# Substitutions in a nanobody against Gph2

The target is the bacterial protein Gph2.

Target sequence: MRTLFLDLDGTLTDPAPGIAACFVHAAHVLGHGSIGLAEVRRFIGPPLREAFAEILATRDSVRIEEAVRVYRERFGTLGLFENSVYPGVPEALAQLRQAGHGLCLVTSKAAVYAERIIDHFGLRSHVPRVYGAELSGERSTKAELIAHALERESLTPADACMIGDREHDVLGAKAHGLVAIGVTWGYGSRAELETAGADRIVDTLEELVLAVRALRETRGRAAR

Starting nanobody, numbered sequentially along the chain: QVQLVESGGGSVQAGGSLRLSCAASGTTYLIYFMGWFRQAPGKEREGVAALHVVSLRTYYADSVKGRFTVSLDNAKNTVYLQMNSLKPEDTALYYCAASRSPVGPGLRPRDANYWGQGTQVTVSA

Predicted complex (target, then binder):
């Protein structure tokens, strides 16, 4: 039985309304000036502190932590629910679970927020375990999160598959020798997923279910 | 503030196509939705199509689904409406609109915060 590590933002849920509004809010409060909404797209997925380091052009942790705090003042009350589930996700998760796959969330979003989002949208029964960043910023890269999830689930890299929409999902998976499936309905380009070395790239949730099945069958035939 | 300038209106025979453009300028970082409304003589202004500028999720009135496509060129802050298979019922003054609300479809006129001047589309039988 293979366990699937699922990204949240841009894979199961579309967080763009909330994330964009919270970046704009933080930029305004901090007097940084305007941030273009096109620029916001590239920051959907990566760790929040890395986004602010780039936006503010700084390595000053005091400035970055202030930005994170201001962002979270809005995010924790409004932004996390300015969100939606991609059409077909609950059905795809049910199909994967019924096929015998374990499902875990593996997200750069802080775990406390990811837990609330999963519960809010009624996805908990499909994805019971959440591996997310600490609020402190510890364990926020996809590679760190995957290492943590493998340890906690007592899995080898051969037992798991990472599914996500951004290059960091693929790169994090390949750093551990996981199969990586890139999805194109989120915030990454097909080109970035290809360049990162995704083993499969799918355009629909139906194709995702089929790709997971095909990869499971191929590994079964290889007899190890 | 935000200014919206439409272009691309005109006259066309039924079954034809037109492409409207709407360039946004000013404080466009406050705009989460851009879209198109229309008003035929004697009728209320109605939503036609909209998109969220970050997610690119699109919304369409039932009367135009499959015939009209809204899209964004974010480098130019310009939203387009490609109108295919035009019908005489599509004749109206078409308005570009923008919303500061980060959520919800922007298909209700009261959800819009900024309006263009309008561009006429006339579809003859």
């Amino acid at each position: 039985m293979r366990t699937l590590f699922l990204d949240l933002d841009g894979t199961l849920t579309d967080p763009a309304p909330g994330i964009a509004a919270c970046f704009v809010h933080a930029a305004h409060v901090l007097g940084h000036g305007s941030i273009g909404l096109a620029e916001v797209r590239r920051f959907i997925g990566p760790p929040l502190r890395e986004a602010f380091a780039e936006i503010l052009a700084t390595r000053d942790s005091v400035r970055i932590e202030e930005a994170v705090r201001v962002y979270r003042e809005r995010f924790g009350t409004l932004g996390l629910f300015e969100n939606s589930v991609y059409p077909g996700v609950p059905e795809a998760l049910a199909q994967l679970r019924q096929a015998g796959h374990g499902l875990c969330l593996v997200t750069s979003k802080a775990a406390v927020y990811a837990e609330r989002i999963i519960d809010h949208f009624g996805l908990r029964s499909h994805v019971p375990r959440v591996y997310g960043a600490e609020l402190s910023g510890e364990r926020s890269t996809k590679a760190e999160l995957i290492a943590h999830a493998l340890e906690r689930e007592s899995l080898t890299p051969a037992d798991a598959c990472m599914i996500g929409d951004r290059e960091h999902d693929v790169l994090g998976a390949k750093a551990h020798g996981l199969v990586a499936i890139g999805v194109t309905w989120g915030y990454g380009s097909r080109a970035e997923l290809e360049t990162a070395g995704a083993d499969r790239i799918v355009d629909t949730l139906e194709e995702l279910v089929l790709a997971v099945r095909a990869l499971r069958e191929t590994r079964g035939r290889a007899a190890r | 503030q935000v200014q919206l300038v439409e272009s691309g209106g005109g006259s066309v025979q039924a079954g034809g196509s037109l492409r409207l453009s709407c360039a946004a300028s000013g404080t466009t970082y406050l705009i989460y939705f851009m879209g198109w409304f229309r008003q035929a003589p004697g009728k209320e202004r109605e939503g036609v199509a909209a998109l969220h500028v970050v997610s690119l999720r699109t919304y369409y009135a039932d009367s135009v689904k499959g015939r009209f496509t809204v899209s964004l060129d974010n480098a130019k802050n310009t939203v387009y409406l490609q109108m295919n298979s035009l019908k005489p019922e599509d004749t109206a003054l078409y308005y570009c609109a923008a919303s500061r609300s980060p959520v919800g479809p922007g298909l209700r006129p009261r959800d819009a915060n900024y309006w263009g001047q309008g561009t006429q589309v006339t579809v003859s039988a």

Every structure and outcome here comes from prediction, and none has been measured at the bench.

## CDR1 and CDR2 against the target's helices

The first mutant is Y32E, in CDR1, and its computed binding goes down sharply. In the starting design, Y32 lies against A20, A21 and L37 of the target, a nonpolar patch on its helices. With glutamate there, the complex can no longer be modelled with confidence. The likely trouble is that a carboxylate gives up water and finds no partner among alanines and a leucine, while also covering less surface than the ring. We keep Y32.

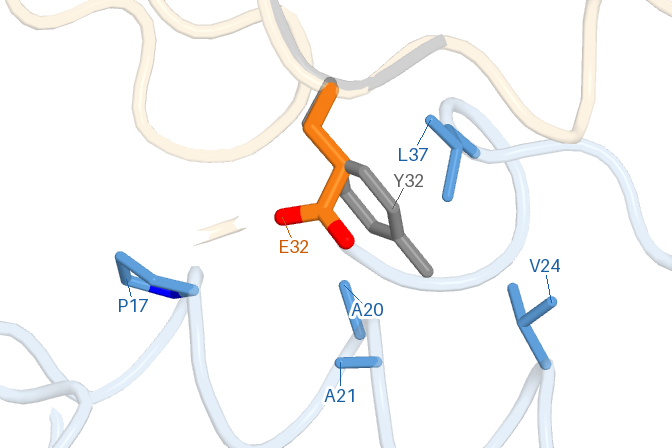
Y32E laid onto the earlier design's pose near target P17, A20, A21, V24 and L37, with the old side chain in gray, the new one in orange and target residues in blue. Throughout, dashed lines are the polar contacts of just the one model drawn; the description keeps to bonds found in a majority of the models.

H52V, in CDR2, ranks far worse than the starting design. H52 rests on the target's P17, and the valine mutant has no reliable pose. Proline rings often pack well against flat aromatic side chains, and a short, branched valine probably cannot offer the same face or reach. The histidine stays.

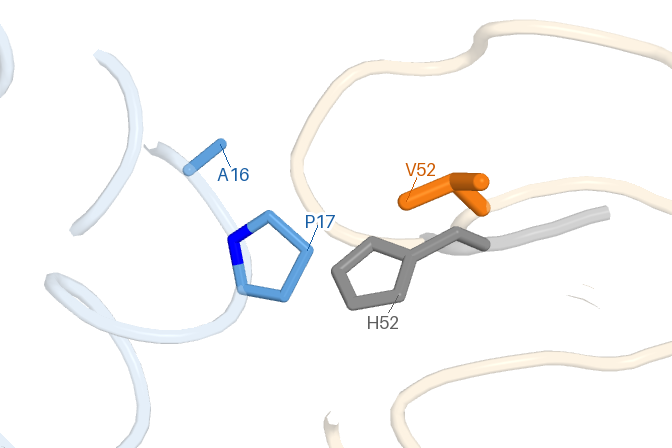
H52V with target residues A16 and P17.

One position along, V53R raises the predicted affinity. The valine packs against the target's L37, and so does the arginine, with no new hydrogen bond or salt bridge to explain the gain. Arginine can lay its aliphatic stem on a leucine while keeping its charged tip in water, which may suit this spot, but that is an inference. The V53R mutant becomes the best design so far.

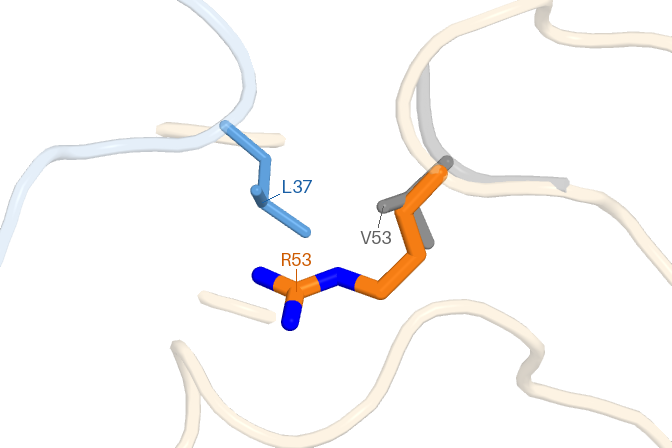
V53R beside target residue L37.

Back in CDR1, I31F is predicted to be strongly deleterious. I31 only grazes the target's L37, yet with phenylalanine the nanobody has no well-defined placement. So slight a contact hardly explains the drop. The ring may disturb the loop that presents the neighboring Y32, and the substitution is set aside.

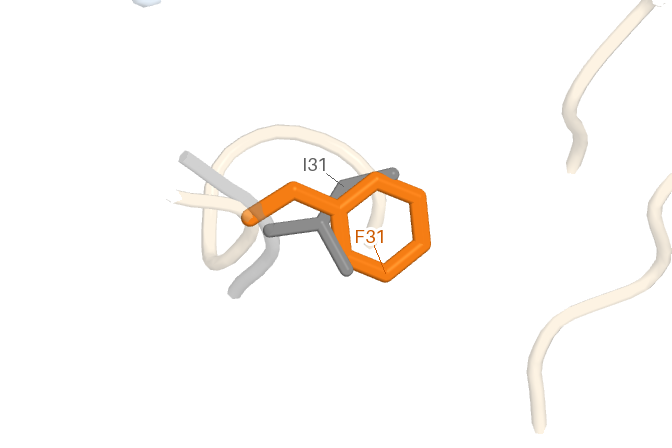
I31F laid onto the earlier design's pose, with no target residue close enough to be drawn.

## CDR3 at A21 and E82

The mutant combining P102S and V103I ranks far below the best design so far. Before the change, P102 sits against P17, A21 and E82 of the target, and V103 also leans on E82. Afterwards, the prediction finds no convincing arrangement. Serine removes both a nonpolar ring and a restraint on the backbone, while isoleucine adds bulk next door. Either could be responsible, and neither is carried forward.

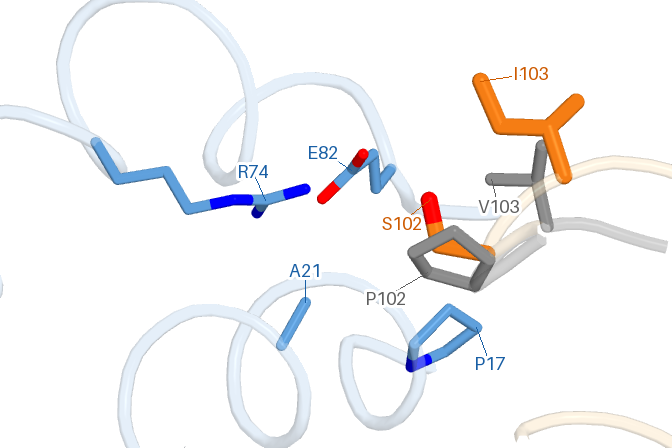
P102S and V103I laid onto the earlier design's pose, with target P17, A21, R74 and E82.

## Contacts near the target's loops

R57K, in CDR2, leaves computed binding about where it was. R57 makes a hydrogen bond to the target's S84, whereas lysine settles into no lasting contact. That bond therefore looks dispensable, at least when the side chain remains long and positively charged. With nothing gained, the design retains arginine.

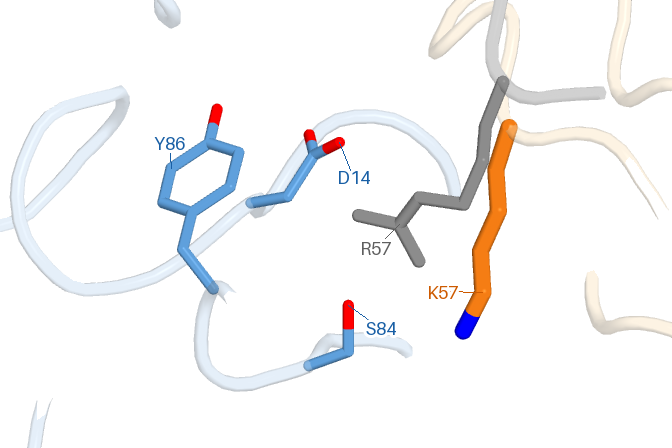
R57K with target residues D14, S84 and Y86.

Y29F, in CDR1, is predicted to be neutral. Tyrosine and phenylalanine both rest against S34 in a loop of the target, which suggests that the hydroxyl adds little to this contact. The best design so far keeps Y29.

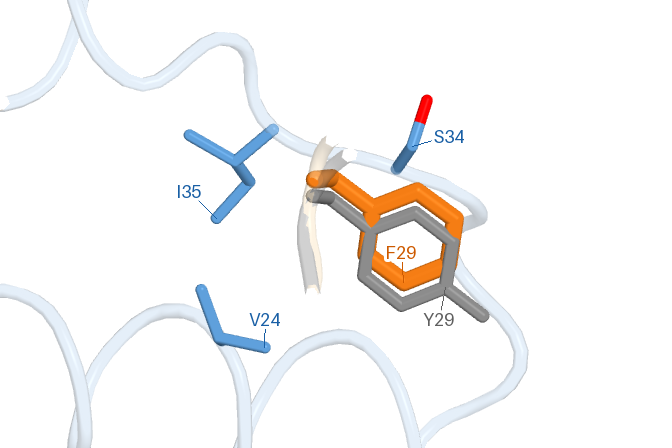
Y29F near target residues V24, S34 and I35.

With L56I and R57Q together in CDR2, predicted affinity is much lower. L56 packs along the target's R41, but isoleucine, which branches closer to the backbone, only brushes it. Glutamine at 57 loses the hydrogen bond to the target's S84 and holds no other steady contact. Lysine lost that bond without penalty, so the weaker packing at 56 and the missing charge at 57 are better suspects. This mutant cannot separate them, and both substitutions are dropped.

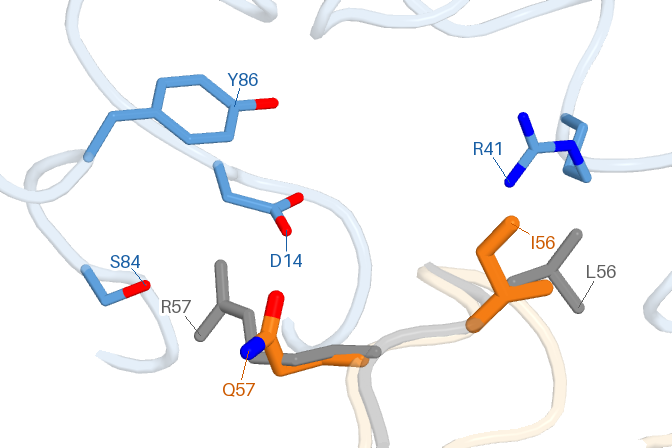
L56I and R57Q with target residues D14, R41, S84 and Y86.

R57M on its own also sends computed binding far down. Methionine gives up the bond to the target's S84 and makes only glancing contact with its D14. The binder's S55 gains a backbone hydrogen bond to the target's R41, but this does not rescue the mutant.

Position 57 now shows a pattern: arginine and lysine rank alike, while both mutants with an uncharged residue rank far worse. I infer that positive charge matters here, perhaps through attraction to the nearby target D14, even without a persistent salt bridge. R57 remains.

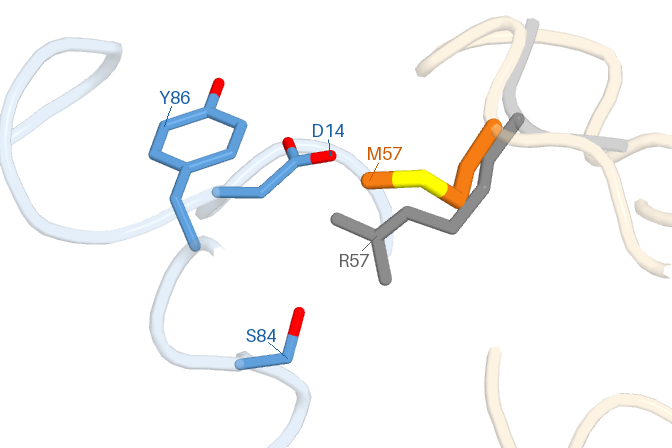
R57M with target residues D14, S84 and Y86.

## The nonpolar patch around L37

R53W ranks far worse than the best design so far. Tryptophan packs on the target's L37, just as arginine and valine do, so the contacts do not explain the order among them. A broad, rigid indole may fit less comfortably than a small or flexible side chain, and it also lacks arginine's charge. More hydrophobic bulk is no guarantee of a better prediction, even beside a leucine. We stay with R53.

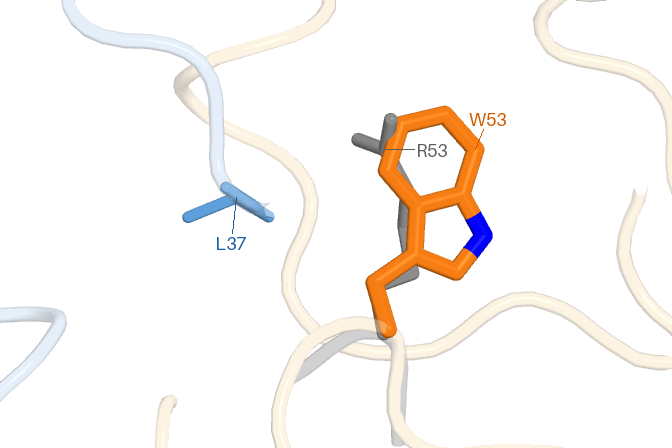
R53W beside target residue L37.

For Y32F, computed binding goes up. The phenylalanine preserves the tyrosine's contacts with A20, A21 and L37 of the target and also packs against V24. Removing the hydroxyl plausibly lets the ring settle more fully into a nonpolar site, in keeping with the poor result for glutamate here. F32 joins R53 in the best design so far.

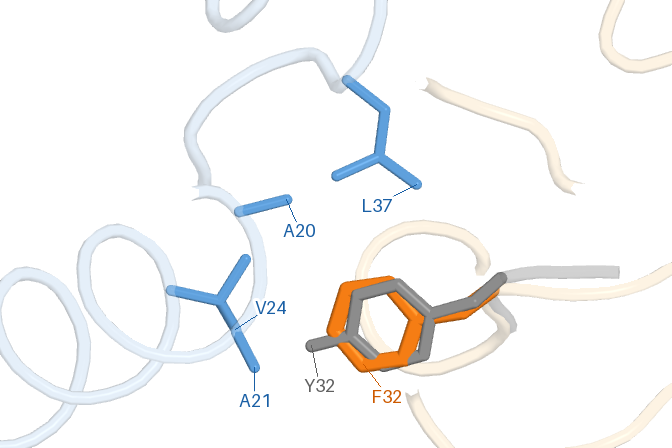
Y32F among target residues A20, A21, V24 and L37.

## Across the three CDRs

Pairing Y29F with S55R is predicted to be highly deleterious. S55, in CDR2, only lightly touches the target's D14, A16, R41 and Y187. The arginine looks productive, since it packs on the target's D14 and P17, forms a salt bridge with D14 and hydrogen bonds to S84. In CDR1, however, residue 29 moves from the target's S34 to its V24, and F32 loses its own contact with V24.

Y29F alone was neutral, which casts suspicion on S55R, perhaps for shifting the way the nanobody sits. But that earlier mutant still had Y32, so competition between the two phenylalanines is also possible. New polar contacts do not ensure a better interface overall, and neither substitution is kept.

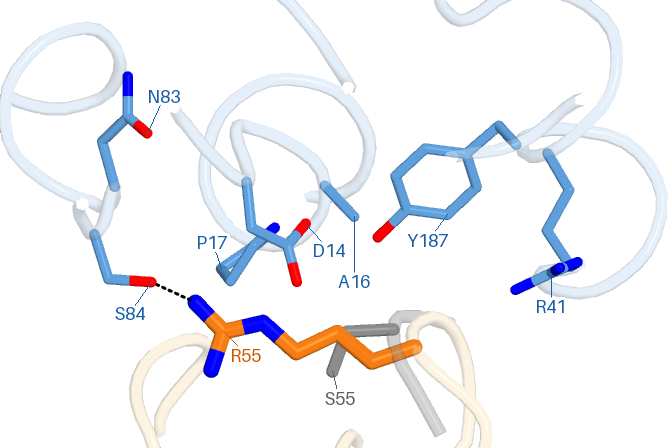
S55R with target residues including D14, A16, P17, R41, S84 and Y187.

In CDR3, P102R gives a much lower predicted affinity. In the best design so far, the proline packs against A21 and E82 of the target. An arginine might seem a natural partner for that glutamate, but the mutant yields no trustworthy pose. Both mutants that replace P102 fare badly, consistent with a need for its compact ring or its hold on the loop's shape. The proline stays.

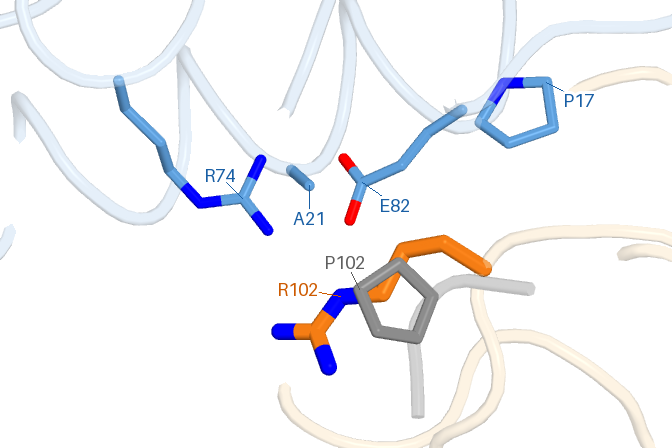
P102R with target residues P17, A21, R74 and E82.

With F32N, computed binding falls steeply. The phenylalanine spans A20, A21, V24 and L37 of the target, and the asparagine mutant cannot be placed with any certainty. A small polar amide would leave much of that patch uncovered. Since an uncharged replacement fares badly just as glutamate does, the position seems to need a large nonpolar surface, and F32 is retained.

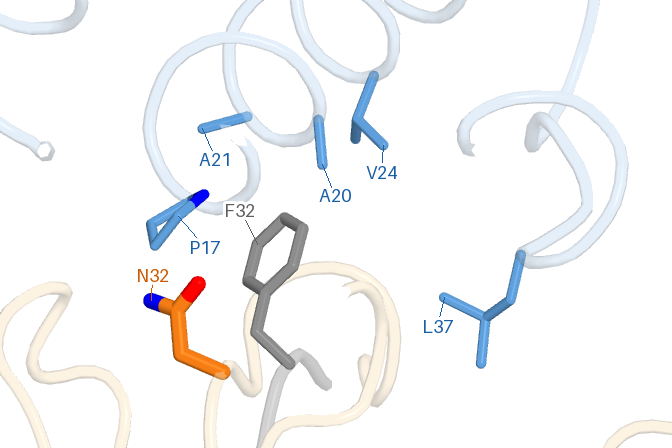
F32N with target residues P17, A20, A21, V24 and L37.

The mutant carrying Y29T and S55Y ranks far worse. Y29 had been resting on the target's S34, with S55 lightly touching D14, A16, R41 and Y187, and the pair of substitutions leaves the pose unresolved. This is another large side chain at 55 accompanying a large loss, which suggests there is little room there. Both such mutants also alter position 29, however, so the case is unproven. The best design so far is unchanged.

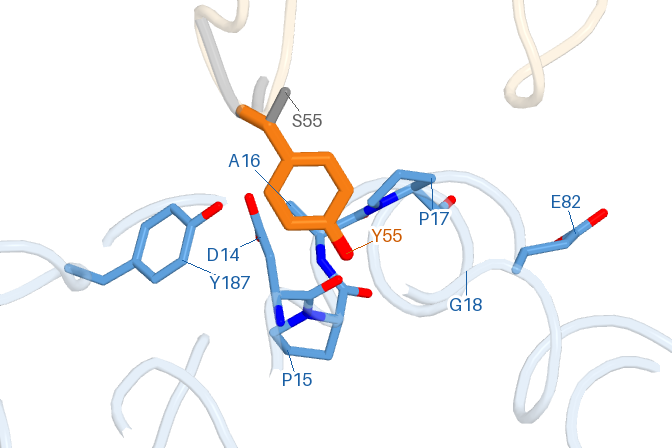
S55Y laid onto the earlier design's pose, with target residues including D14, A16, P17, E82 and Y187.

Y29N with I31T, both in CDR1, is predicted to be beneficial. The packing of Y29 on the target's S34 gives way to light asparagine contacts with V24, S34, I35 and L37. Threonine at 31 skims the target's L37 much as isoleucine did. These contacts do not account for the gain, though smaller polar residues may suit the edge of the interface or let the loop sit more easily. Neither substitution can be credited alone, and both are carried forward.

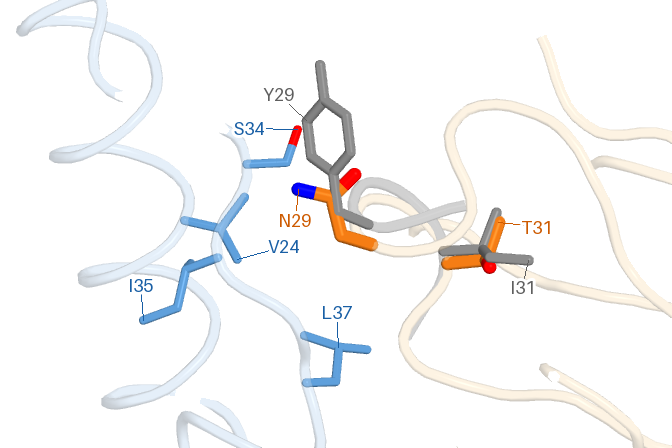
Y29N and I31T with target residues V24, S34, I35 and L37.

## The complex as a whole

The best design overall carries Y29N, I31T, Y32F and V53R. It ranks far better than the starting nanobody, and its interface is predicted with confidence.

Final sequence: QVQLVESGGGSVQAGGSLRLSCAASGTTNLTFFMGWFRQAPGKEREGVAALHRVSLRTYYADSVKGRFTVSLDNAKNTVYLQMNSLKPEDTALYYCAASRSPVGPGLRPRDANYWGQGTQVTVSA

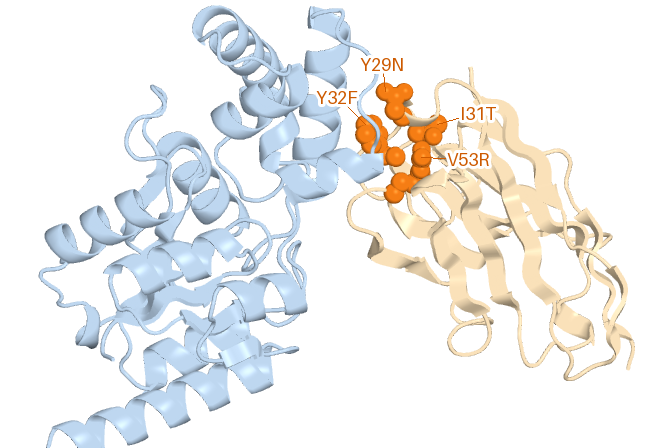
The whole final complex, with the target in pale blue, the binder in pale orange and the side chains that differ from the start as orange spheres.

## What Gph2 wants from a binder

The predictions favor a nonpolar aromatic ring at binder position 32, covering the target's A20, A21, V24 and L37. Phenylalanine ranks above tyrosine, and both do far better than glutamate or asparagine. Beside it, the smaller polar pair N29 and T31 is preferred to the original residues.

In CDR2, they favor histidine at 52 against the target's P17, arginine at 53 along L37, and a positive side chain at 57 near S84 and D14. In CDR3, they favor keeping proline at 102 against the target's A21 and E82.

Other modelled contacts are less well tested. Binder V54 packs on the target's A16, A20 and L37 and makes a backbone hydrogen bond to R41, while framework N74 rests on the target's A38. Neither was varied. Binder L56 on the target's R41 and binder V103 on its E82 were changed only alongside a neighbor, so retaining them is the cautious choice.

The predictions argue against bulky aromatics at 31 and 53, against losing the charge at 57 and, less certainly, against enlarging S55. They also discourage reaching for the target's acidic residues with a new arginine at the expense of packing that is already in place.